Interviewer: What surface does this antibody Fv cover? Its target is a bacterial DUF4404 family protein, or possibly one domain of it, and I have both sequences, numbered sequentially along each chain.

Target: MAGSITVDRLVQELEKLKTQMDAGELKHSEYDQRLSRVIAELRERGIDADRAAITAALDGLLQKGTIVPSVRQHLEKRLGLTS

Starting design: VH: QVQLVQSGAEVKKPGSSVKVSCKASGGTDDIYYISWVRQAPGQGLEWMGWISMVAGSTNYAQKFQGRVIITADESSNTAYMELNSLKSEDTAVYYCAKENVFDPDDDDGRPLNNMGIWGQGTMVTVSS VL: DIVLTQTPLSLPVSLGDQASISCRSSQSLLDSDGNTYLHWYLQKPGQSPKLLIYKVSNRFSGVPDRFSGSGSGTDFTLKISRVEAEDLGVYFCSQGDVDRPQTFGAGTKLELK

The predicted pose of the binder on its target:
């Protein structure tokens, strides 16, 4: 995988984590480890989207309850979306 | 590397509360946990609980359930431990410690589920 | 809670001696993921504890190879092959991961004879 990560891929990964947590398939440590891996991949490869597209995706995930505010804030920080 | 700097010593009366802060600096991009551990004078170590700095989930030792509240401000990389209804037996040095979480793909080689980095400690004295 | 029993509680040594500290748990520390979450810390006088060994036998970064950990199930050992002055202090074993309560042994004081 040589290219950037798409917004759809990011959303897909976060929804997968939520589904696994809701099913009782992940411990807290496992959720955090996998979220850390997603973030590391994003930092290494970059995301193929502008700031507005990324922000809209995170808004949607937050509204759906897929992520909590602190996770959203952490993603924004790691993706360089904070001012 | 990562450093944990804690707030200063406190002298408290029985029945009051204390809130100790723990600020993480340097290399704080990873998701991690802050544990709180106390040590009464001349005694061993006693784990109080932890918080996930990103997910916000907490876990408290049974002994402190109902008296301890651990919180975090991820934007400032600061965790807080509040202990309520203080008694003289709560006189101790309170430490925060970063629990390392490694990527299962072993990219950085850091250990899992251990307290590799500790704050300097905060003395809390509870006296009448 | 899992109880960790350390022996001895005090270990007098001469510099250059080999030292051996035992930690015994009230139940197996083998997790369902195949890992054993048993760790060793040293607290030197006036200092915060520092990690020496994690998950039974792995030395933390910067820890000299004269420190080694071993064991399985309920019986664990920390060995120091040749005690140096900077090794003096109190050694704690601990058990746990972020998904369960953590506990510490009572400590073993390594001190000069």

Designer: It covers a mostly helical face, spanning target K27 to S36 and S70 to R78. VH I31 lies against target D32, L35 and S36, VH Y33 hydrogen-bonds to D32, and VH V54 rests on V71 and H74. At one edge, VL D99 meets target K27 and S29. Every structure and outcome here comes from computation, not from measurement.

Interviewer: What does VH F102W do?

Designer: It ranks worse than the starting design. The phenylalanine in CDR-H3 only grazes target Q33, and with the larger tryptophan the antibody can't be placed reliably. That slight contact doesn't explain why.

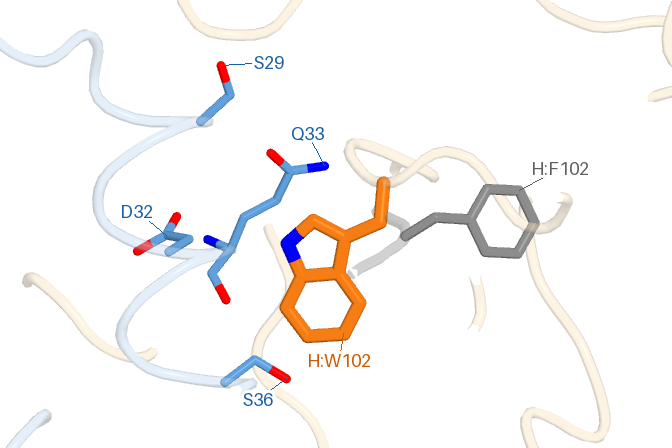
VH F102W near target S29, D32, Q33 and S36, with the old side chain gray, the new one orange and the target's residues blue. These views use one predicted model apiece and draw its polar contacts as dashes; the text goes by what most predictions agree on, which may be fewer bonds.

Interviewer: And VH D103N, next door?

Designer: This change is computed to be unfavorable. The aspartate has no lasting contact with the target, yet removing its charge leaves the binding position uncertain. The contacts offer no reason.

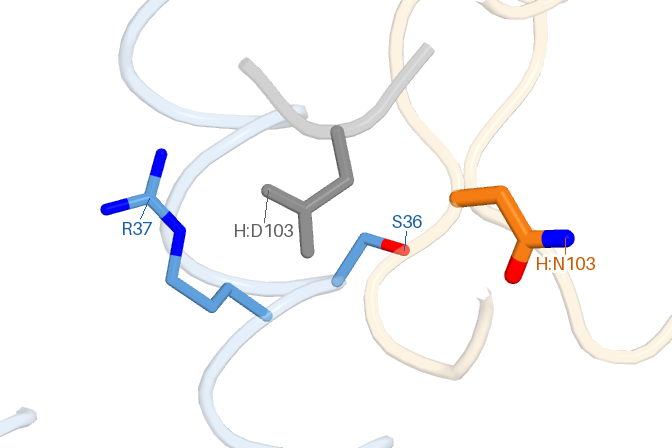
VH D103N laid onto the earlier pose, with target S36 and R37.

Interviewer: How about VH V101D/VL S32T?

Designer: The pair ranks lower. The CDR-H3 valine brushes target S29, while the CDR-L1 serine has no steady partner. With a new charge and an extra methyl group, no dependable arrangement emerges, and I can't tell which is responsible.

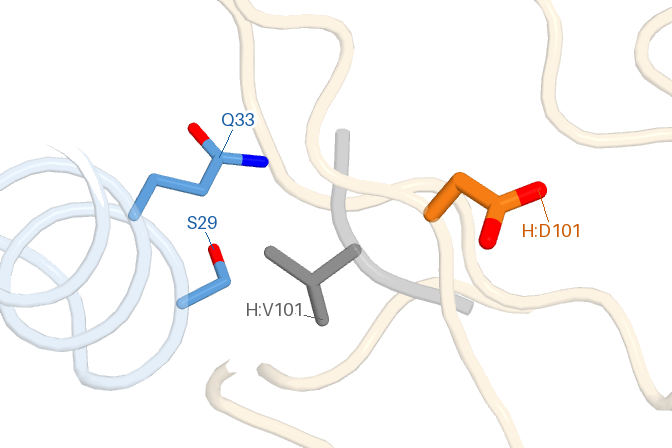
VH V101D laid onto the earlier pose, with target S29 and Q33.

Interviewer: What happens with VH F102M/VL D99N?

Designer: The modelled interface deteriorates. VL D99, in CDR-L3, lies against target K27 and hydrogen-bonds to both the backbone and side chain of S29. Asparagine removes its charge as methionine replaces the VH ring, and the complex becomes too uncertain to read. Either could be the cause.

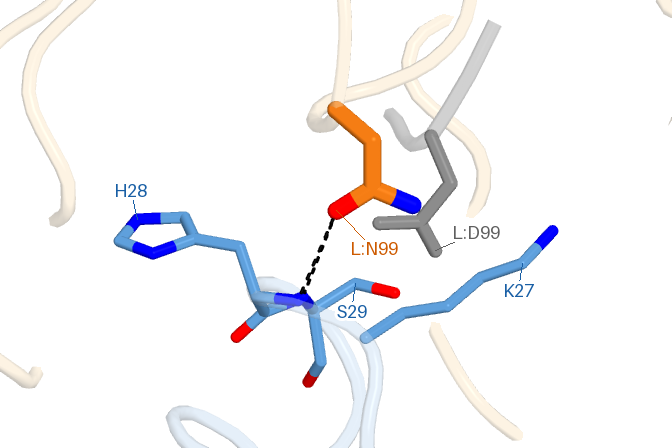
VL D99N with target K27, H28 and S29.

Interviewer: And VH V101F/VL D31N?

Designer: That is predicted to be deleterious, so the starting design remains the best so far. The valine only skims target S29, and the CDR-L1 aspartate only skims K27. With more bulk at one and no charge at the other, the placement is unreliable, which such light contacts don't account for.

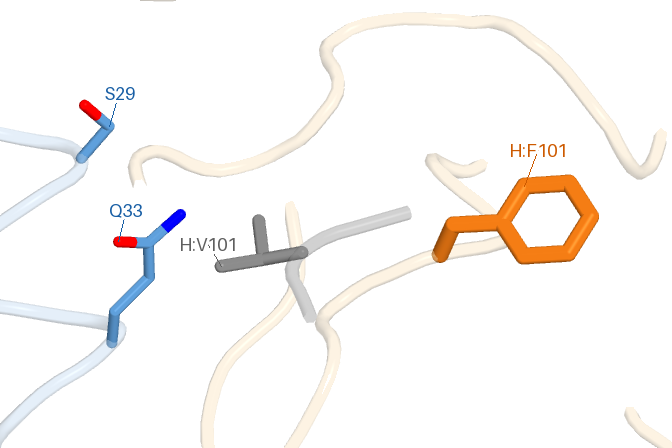
VH V101F laid onto the earlier pose, with target S29 and Q33.

Interviewer: What about VH S57W?

Designer: It ranks far better and is carried forward. The serine in CDR-H2 hardly reaches target H28. Tryptophan settles against M21, H28 and Y31 and hydrogen-bonds to D32. I infer that its broad ring covers a patch of methionine and aromatic side chains that serine leaves exposed. VH W50 loses its contact with target H28, while VL D99 fits more closely against S29.

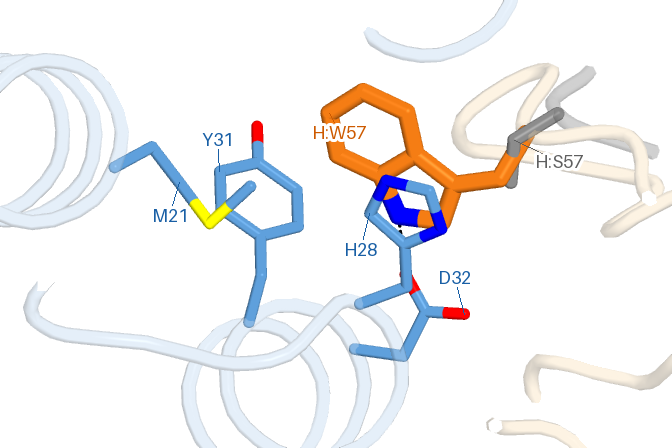
VH S57W with target M21, H28, Y31 and D32.

Interviewer: On that background, how does VH P104F/VL D99N fare?

Designer: It ranks worse than the best design so far. The CDR-H3 proline rests on target S36, whereas phenylalanine finds no steady partner. The VL asparagine keeps the hydrogen bonds to target S29 but packs less against it. VL D31 gains a salt bridge to target K27, but VH W57 loses its bond to D32 and VL V98 leaves S29. Those losses may explain the result, though I can't assign them to either change.

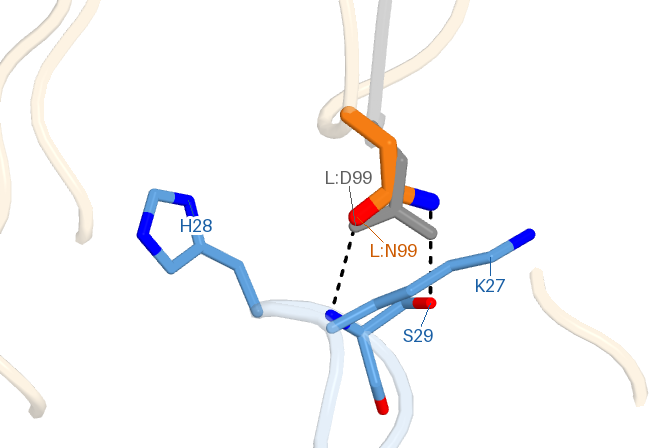
VL D99N with target K27, H28 and S29.

Interviewer: And VL V98S?

Designer: It is predicted to be neutral and isn't kept. The CDR-L3 valine sits against target S29, which the smaller serine only brushes, and VL D99 loses its packing there too. That packing seems dispensable.

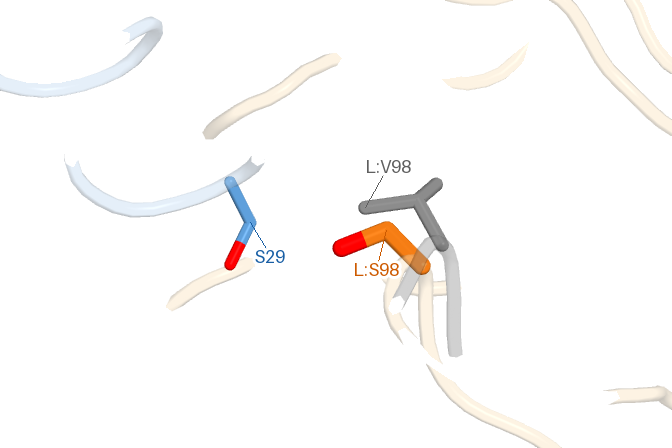
VL V98S with target S29.

Interviewer: What comes of VL D99F?

Designer: The modelled interface deteriorates sharply. The aspartate hydrogen-bonds to target S29 beside the positive K27. Phenylalanine's side chain can't make such bonds, and the antibody no longer has a clear position. This spot probably suits a small polar group better than a bulky hydrophobic one.

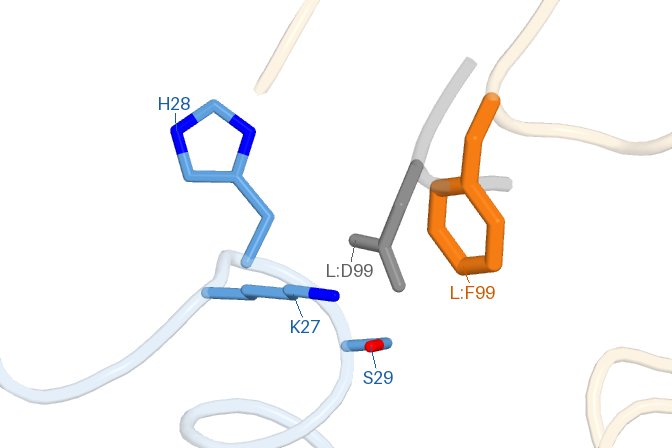
VL D99F with target K27, H28 and S29.

Interviewer: How about VH M53T/F102Q?

Designer: It ranks about the same, so neither is retained. In CDR-H2, threonine grazes target S70 just as methionine does. VH F102 lies against target Q33 in the best design so far, and glutamine makes lighter contact. VH I31 picks up target I39, while VL D99 loses packing on S29. These small shifts may offset each other.

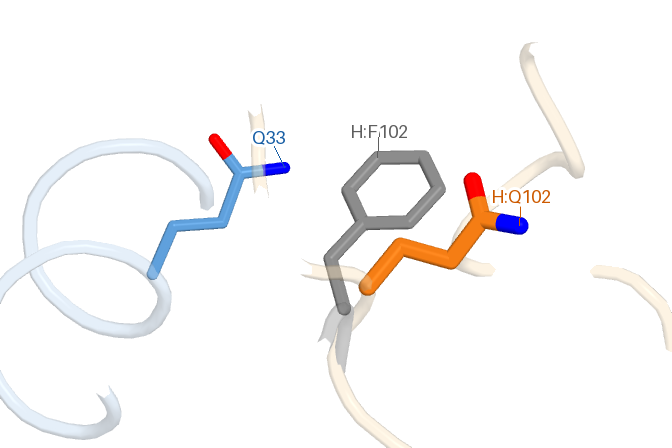
VH F102Q with target Q33.

Interviewer: And VH L112K?

Designer: The ranking is essentially unchanged, and the leucine stays. Neither side chain at this CDR-H3 position consistently touches the target, so the added charge presumably has nothing to act on.

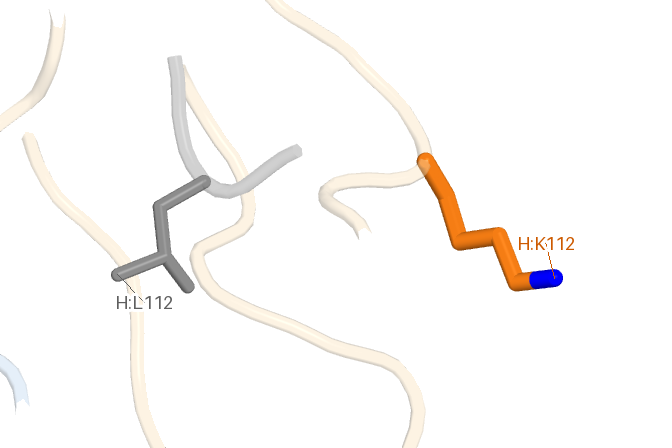
VH L112K, with the old binder laid onto the new pose and no target residue close enough to be drawn.

Interviewer: What does VH Y33D/V101K give?

Designer: It is computed to be unfavorable. The CDR-H1 tyrosine both covers and hydrogen-bonds to target D32, while aspartate puts a negative charge beside that acid. Neither valine nor lysine at VH 101 holds a contact. VH W50 regains target H28, but VH V54 loses a backbone bond to V71, and VH E74 in the framework leaves S70. Repulsion is a plausible cause, although the aspartate isn't seen alone.

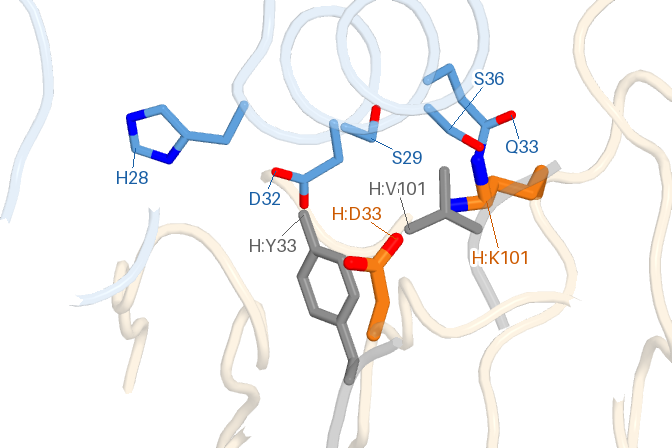
VH Y33D/V101K with target H28, S29, D32, Q33 and S36.

Interviewer: And VH P104Y?

Designer: The prediction is neutral, so it isn't adopted. Proline rests on target S36. Tyrosine lies along S36 and R37, hydrogen-bonding to S36 and to the backbone of Q33 and R37. VH D30 also gains a salt bridge to target R78, while VL V98 loses S29. A richer set of contacts doesn't necessarily lift the ranking.

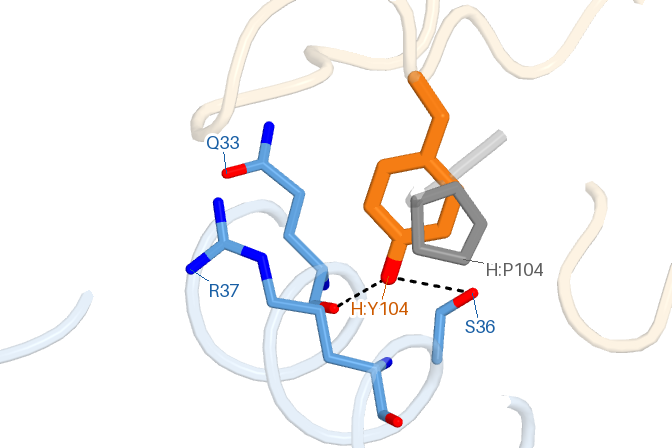
VH P104Y, with the old binder laid onto the new pose, beside target Q33, S36 and R37.

Interviewer: What about VH I31R?

Designer: It ranks far lower. The CDR-H1 isoleucine nestles against target D32, L35 and S36, and with arginine the complex is poorly defined. A long, charged side chain may not fit there with the surrounding loops as they are.

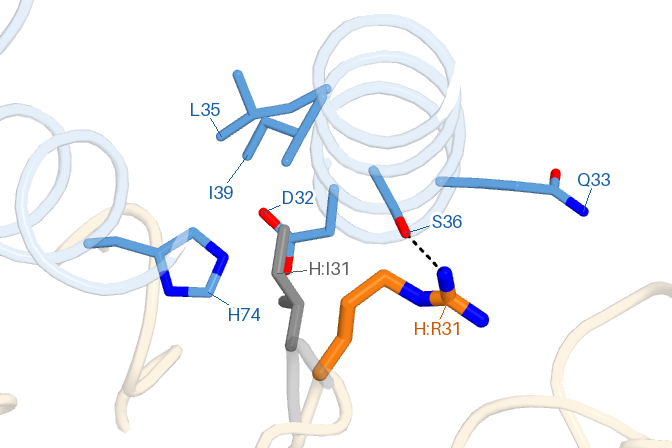
VH I31R with target D32, Q33, L35, S36, I39 and H74.

Interviewer: And VH I31R/A55P?

Designer: The modelled interface improves, and both changes are kept. Arginine now forms a salt bridge with target D32, hydrogen-bonds to its backbone and to S36 and H74, and lies against L35 and H74. In CDR-H2, the alanine rests on target Y31, whereas proline lightly touches V68, S70 and V71. VH V54 gives up its backbone bonds to target S70 and V71 but packs against S70, and VH W57 loses its bond to D32. VH W50 returns to target H28, and VL D31 pairs with K27.

Since arginine alone ranks far lower, the proline makes the difference, perhaps by restraining CDR-H2 so that the arginine fits. What proline does alone is unknown.

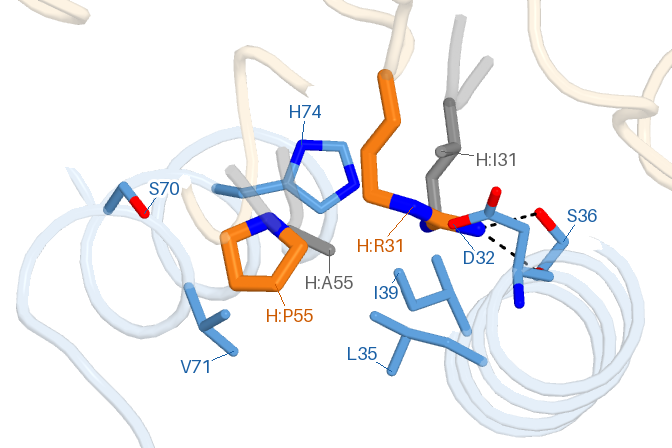
VH I31R/A55P with target D32, L35, S36, I39, S70, V71 and H74.

Interviewer: Which design is best overall?

Designer: The one carrying VH I31R/A55P/S57W. It ranks far better than the start, though its predicted interface is only moderately confident.

Final design: VH: QVQLVQSGAEVKKPGSSVKVSCKASGGTDDRYYISWVRQAPGQGLEWMGWISMVPGWTNYAQKFQGRVIITADESSNTAYMELNSLKSEDTAVYYCAKENVFDPDDDDGRPLNNMGIWGQGTMVTVSS VL: DIVLTQTPLSLPVSLGDQASISCRSSQSLLDSDGNTYLHWYLQKPGQSPKLLIYKVSNRFSGVPDRFSGSGSGTDFTLKISRVEAEDLGVYFCSQGDVDRPQTFGAGTKLELK

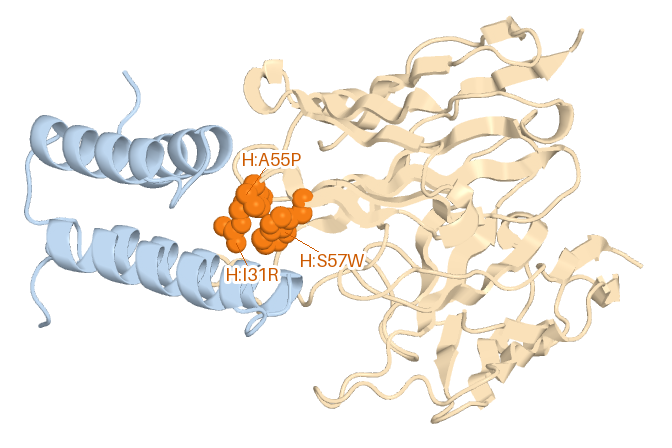
The whole final complex, with the target pale blue, the binder pale orange and the side chains that differ from the start as orange spheres.

Interviewer: So what does this target want from a binder?

Designer: The predictions favor a large aromatic at VH 57, covering target M21, H28 and Y31, which is the clearest gain from a single change. Around target D32 they favor hydrogen-bond donors: tyrosine at VH 33, and arginine at VH 31 when proline is at VH 55. They favor a small polar residue at VL 99, preferably aspartate, beside target K27 and S29. In the final model, VH V54 covers target S70 and V71, while VH D30 and VL D31 pair with target R78 and K27, though these roles aren't tested individually.

They argue against phenylalanine at VL 99, arginine at VH 31 on its own, and probably an acid facing target D32. VL 98, VH 104 and VH 112 each tolerate a change without gain, but CDR-H3 needs care, since changes there can rank worse even where it has little contact with the target.